# Nanobody design against a GIY-YIG nuclease family protein

The target is a GIY-YIG nuclease family protein from Paenibacillaceae.

Target sequence: MSILRGALQAYAQSFRPMGVYQIRNVKNGKILVLGSMDLTGARNRLSFMQQSNLNSIHELQSDWKIYGGDSFVFEELDLIKPREETMNDSSELNEYQQEVDALLELWIEKLEPFGDKGYNKPKRK

Starting nanobody, numbered sequentially along the chain: QLQLVESGGGLVQAGGSMRLSCAASRNIRFFEVGWHRQAPGKQRELVAKIKGSSTDYADSVKGRFTISRDNTKNTVYLQMNSLKVEDTAVYYCAAKLGRIPPPYWGQGTQVTVSS

All structures and binding effects here are computed predictions, not measurements.

## 1. S54->K and G98->L

What do S54->K in CDR2 and G98->L in CDR3 do to the starting nanobody? The variant is predicted to bind far more weakly, so the starting design remains the parent, the best design so far. Binder S54 has no stable contact, while G98 grazes target D78, L79 and L103. The variant cannot be placed reliably, perhaps because position 98 lacks room for leucine.

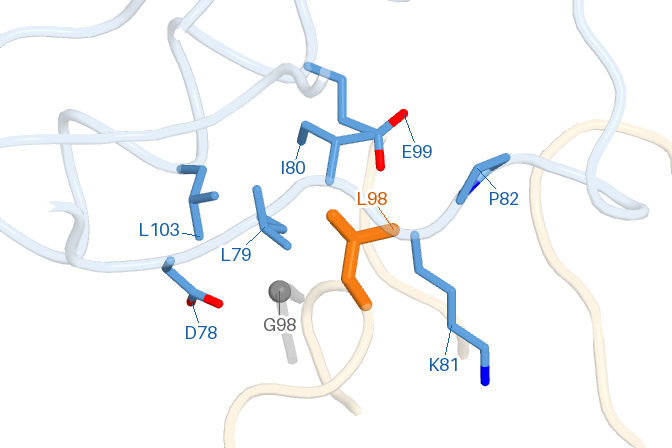
G98->L overlaid on the parent's pose, with the old residue gray, the new one orange and target residues, including D78, L79 and L103, blue. Each close-up shows one of several predicted models, with close polar atoms joined by dashes; some don't hold up in repeat predictions, and the text doesn't count them.

## 2. R26->H and I100->F

How does R26->H in CDR1 fare with I100->F in CDR3? The pair comes out behind in the prediction and is dropped. Histidine loses arginine's salt bridge to target E109. Phenylalanine still rests against target D78, but loses isoleucine's backbone hydrogen bond to it and the contact with target W107. Either substitution could be responsible.

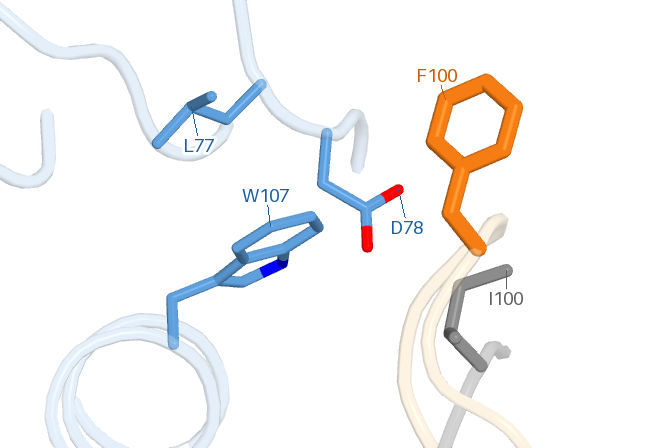
I100->F beside target L77, D78 and W107.

## 3. R26->N and F31->R

What follows from R26->N and F31->R, both in CDR1? Predicted binding is much weaker, and the parent stays. Its R26 pairs with target E109, and its F31 lies against target L106. The variant has no dependable pose, but removing a salt bridge and putting a charge beside leucine are both plausible costs.

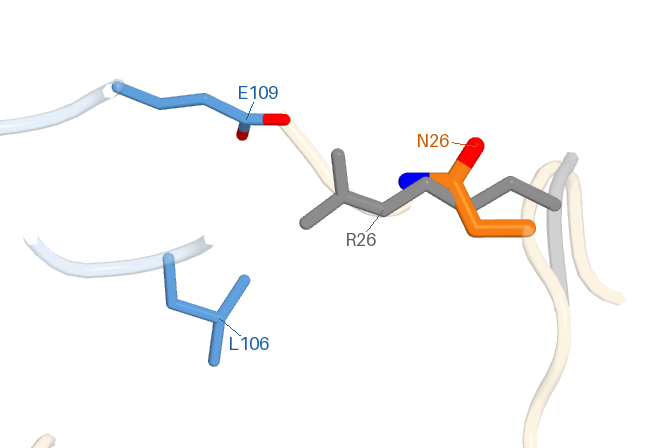
R26->N overlaid on the parent's pose, near target L106 and E109.

## 4. R26->L and Y104->F

What happens when R26->L accompanies Y104->F in CDR3? The substitutions are predicted to destabilize the complex, and neither is kept. Binder F104 and I100 settle against target L106, and R99 gains a salt bridge to target D78. These gains apparently cannot offset the losses: position 26 releases target E109, I100 stops packing against target D78, and P101 leaves target W107.

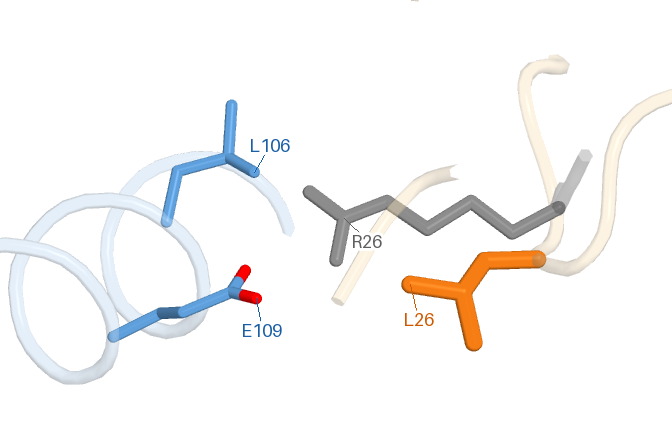
R26->L beside target L106 and E109.

## 5. K51->D and S54->D

How does CDR2 respond to K51->D and S54->D? Predicted binding is about the same, and the parent is retained. Binder position 51 trades a salt bridge with target E99 for one with target K81, while position 54 still has no lasting contact. With both charges within reach, one pairing may replace the other.

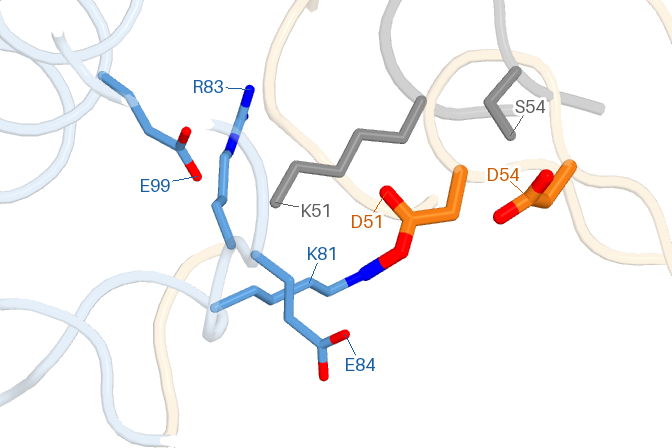
K51->D and S54->D with target K81, R83, E84 and E99.

## 6. L97->R and R99->K

What is the effect of L97->R and R99->K in CDR3? The variant is predicted to bind more weakly and is set aside. Binder R97 forms a salt bridge and a hydrogen bond with target E99, but gives up leucine's contact with target A102. Binder K99 holds target D78 but not L79. The pose shifts and P101 loses target W107, suggesting that the new bonds come at the expense of nonpolar fit.

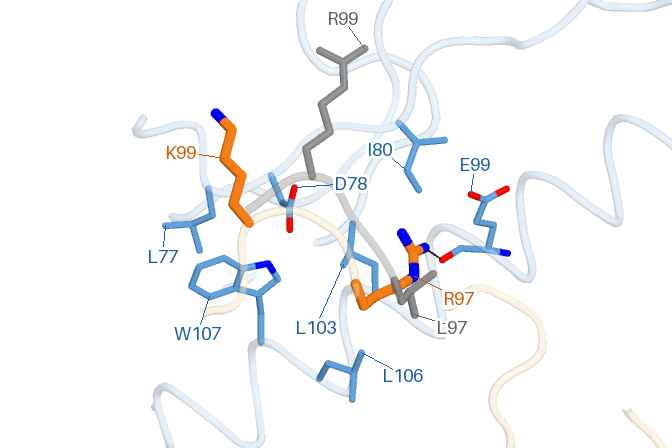
L97->R and R99->K with target D78, E99, L103, L106 and W107.

## 7. E32->H and L97->V

Where do E32->H in CDR1 and L97->V leave the design? It falls far behind in the prediction, so the parent stands. Binder E32 only brushes target K81, whereas L97 sits against A102, L103 and L106 on the target helix. Valine may be too short for that patch, but with no reliable pose, histidine cannot be ruled out as the cause.

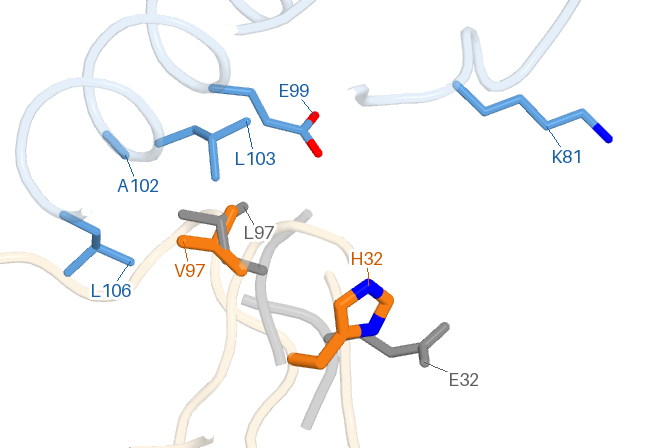
L97->V and E32->H with target K81, A102, L103 and L106.

## 8. F31->W and L97->I

What comes of F31->W with L97->I? The prediction is roughly level with the parent, which is kept. Binder W31 only skims target L106, and I97 holds target A102 and L103 but not L106. Binder R29 also loses target E95 and Q98, and P101 loses target W107. The contacts do not explain why these losses cost so little.

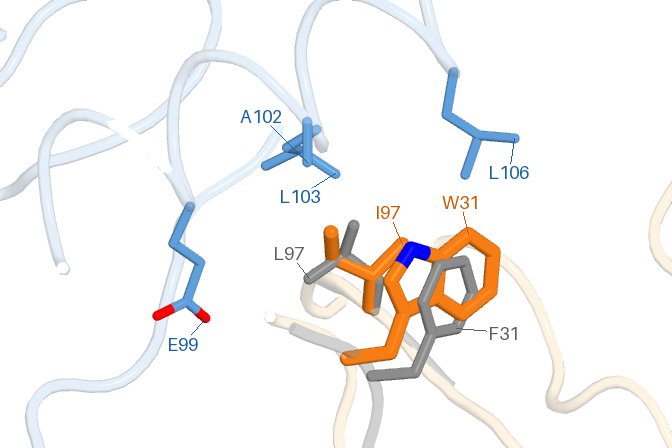
L97->I and F31->W with target E99, A102, L103 and L106.

## 9. R26->E and F30->Y

How do R26->E and F30->Y in CDR1 affect the complex? They are predicted to destabilize it greatly and are discarded. In the parent, R26 pairs with target E109 and F30 lies against target Q98 and E99. No trustworthy pose emerges for the variant. Glutamate may repel target E109, while the role of tyrosine's added hydroxyl is unresolved.

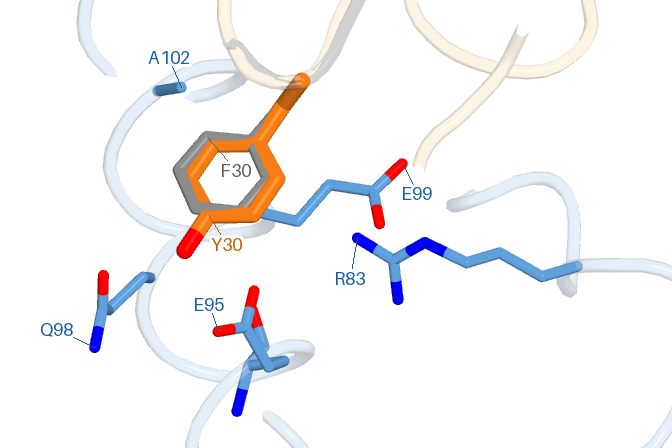
F30->Y overlaid on the parent's pose, near target E95, Q98, E99 and A102.

## 10. R99->L and Y104->W

What do R99->L and Y104->W do in CDR3? The variant is predicted to bind more tightly and becomes the parent. Binder L99 keeps the backbone hydrogen bond to target D78, adds a backbone-to-backbone bond with target L79, and rests against target L79 and K81. Binder W104 presses on target L106, which tyrosine hardly reached. Closer pairing with the strand and fuller coverage of the helix may both help.

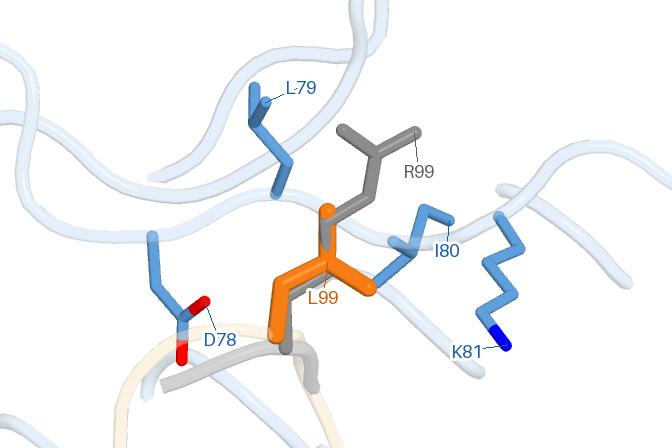
R99->L beside target D78, L79, I80 and K81.

## 11. K51->V and L97->F

How does K51->V fare together with L97->F? The pair comes out ahead in the prediction, and both are carried forward. Valine forfeits the salt bridge to target E99, but F97 spans target E99 as well as A102, L103 and L106. Binder R26 gains contact with target L106, and F30 with target A102. The larger ring plausibly fills the helix surface well enough to outweigh the lost charge pair.

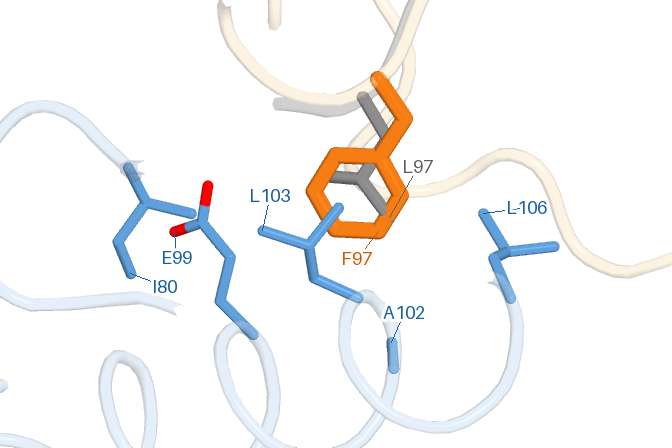
L97->F with target I80, E99, A102, L103 and L106.

## 12. V51->K and P101->M

What results from V51->K plus P101->M in CDR3? They are predicted to stabilize the complex, giving a new parent. Proline touched target W107, whereas M101 lies against target L106, W107 and K110 and makes a backbone hydrogen bond to target D78. Methionine offers a flexible nonpolar chain and the backbone NH that proline lacks. Restored K51 only grazes target E99, though its contribution cannot be separated.

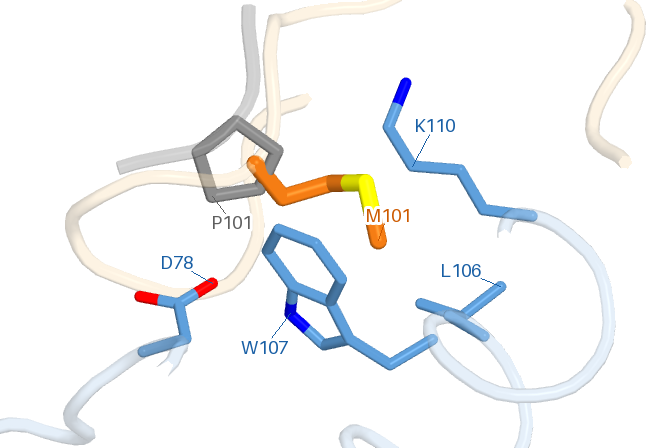
P101->M with target D78, L106, W107 and K110.

## 13. F31->Y and G98->W

How does the interface respond to F31->Y and G98->W? Binding is predicted to be far weaker, and the parent is unchanged. Its F31 contacts target L106, and G98 sits just beside target D78, L79 and L103. The variant finds no convincing pose. As with leucine earlier, bulk at position 98 may crowd the target, although neither substitution was made alone.

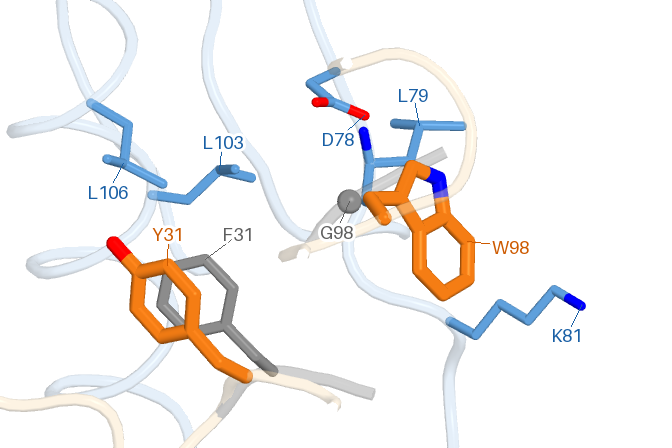
G98->W and F31->Y with target D78, L79, L103 and L106.

## 14. F30->K and K51->Y

What happens with F30->K and K51->Y? The variant lands far behind in the prediction and is dropped. Binder F30 covered target E95, Q98, E99 and A102. Lysine there gains a salt bridge to E95 but loses A102, while binder Y51 merely brushes target R83. A charge pair may be a poor substitute for the ring's broad packing.

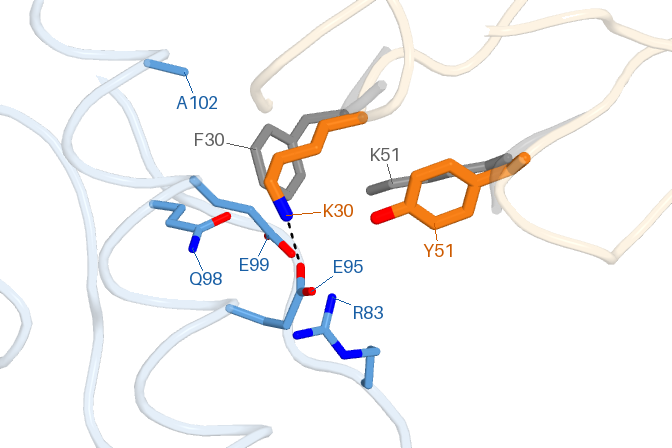
F30->K and K51->Y with target R83, E95, Q98, E99 and A102.

## 15. R26->E and R29->E

What does reversing CDR1 charges with R26->E and R29->E do? It is predicted to destabilize the complex, so both arginines stay. Binder R26 formed salt bridges with target E105 and E109, whereas E26 puts a negative charge near E109. Binder E29 loses the salt bridge to target E95 and the hydrogen bond to target Q98. This acidic helix appears to disfavor acidic partners.

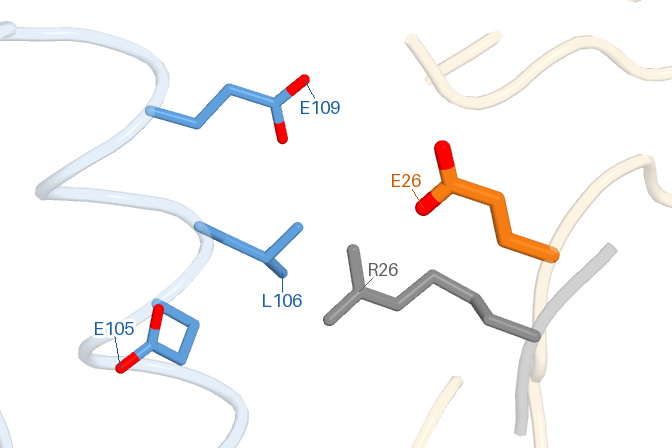
R26->E beside target E105, L106 and E109.

## 16. F97->L and M101->T

How do F97->L and M101->T compare with the parent? The variant is predicted to bind more weakly and is not kept. Leucine reaches the same target residues as phenylalanine, though binder F30 loses target A102. Threonine hydrogen-bonds to target D78 and W107 but lacks methionine's packing against target L106, W107 and K110. The smaller side chains probably bury less nonpolar surface.

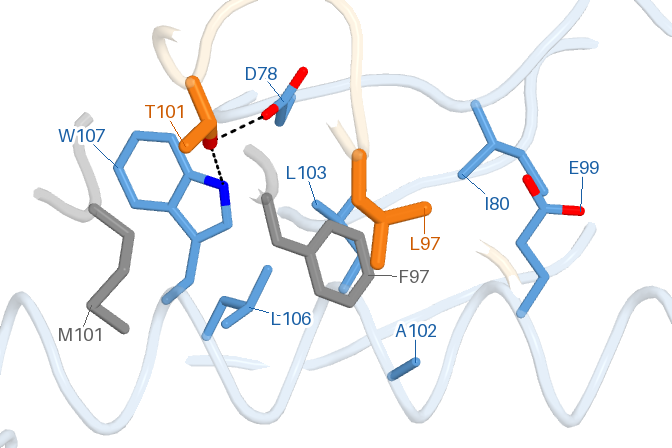
F97->L and M101->T with target D78, A102, L103, L106 and W107.

## 17. R29->Y and I100->Y

What follows from R29->Y and I100->Y? Predicted binding is essentially unchanged, and the parent stays. Binder Y29 replaces the salt bridge to target E95 with a hydrogen bond and packing, and loses target Q98. Binder Y100 loses target W107 but, unlike the earlier phenylalanine, keeps the backbone hydrogen bond to target D78. The gains and losses may roughly cancel.

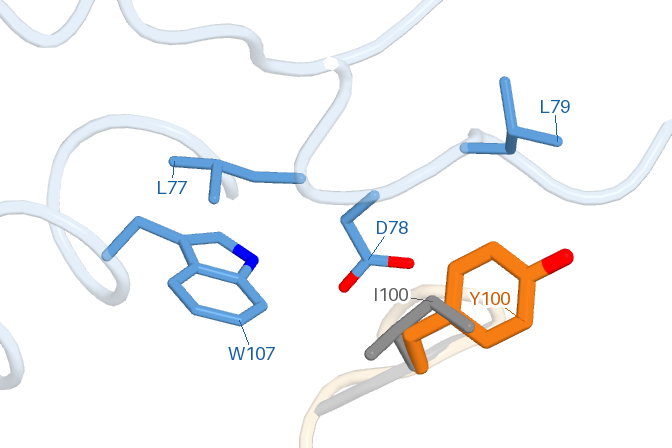
I100->Y beside target L77, D78, L79 and W107.

## The best design and what the target wants

Variant 12 is the best overall. It carries L97->F, R99->L, P101->M and Y104->W, and is predicted to bind far more tightly than the start, with a confidently modelled interface.

Final sequence: QLQLVESGGGLVQAGGSMRLSCAASRNIRFFEVGWHRQAPGKQRELVAKIKGSSTDYADSVKGRFTISRDNTKNTVYLQMNSLKVEDTAVYYCAAKFGLIMPPWWGQGTQVTVSS

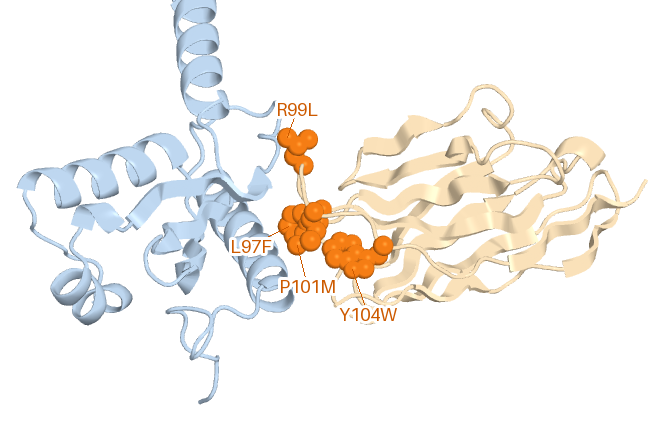
The final complex, with the target pale blue, the binder pale orange and the side chains that differ from the start as orange spheres.

Because substitutions came in pairs, preferences at single positions are inferences. The predictions favor large nonpolar side chains along the target helix: binder F97 over A102, L103 and L106, binder M101 against L106, W107 and K110, and binder W104 on L106. In CDR1, they favor keeping F30 against target E95, Q98, E99 and A102, and an aromatic ring such as F31 beside target L106.

Along the target strand, they favor backbone hydrogen bonds from binder positions 99 to 101 to target D78, with leucine at 99 also pairing with target L79. Binder R26 suits target E105 and E109, and every variant replacing it falls behind in the prediction. Binder position 29 appears to accept arginine or tyrosine as a partner for target E95, while position 51 tolerates varied chemistry.

The predictions argue against bulk in place of binder G98, acidic residues at 26 and 29, charges at the packing positions 30, 31 and 97, and small side chains at 97 and 101. On this target, they tend to favor preserving nonpolar packing over trading it for a new salt bridge or hydrogen bond.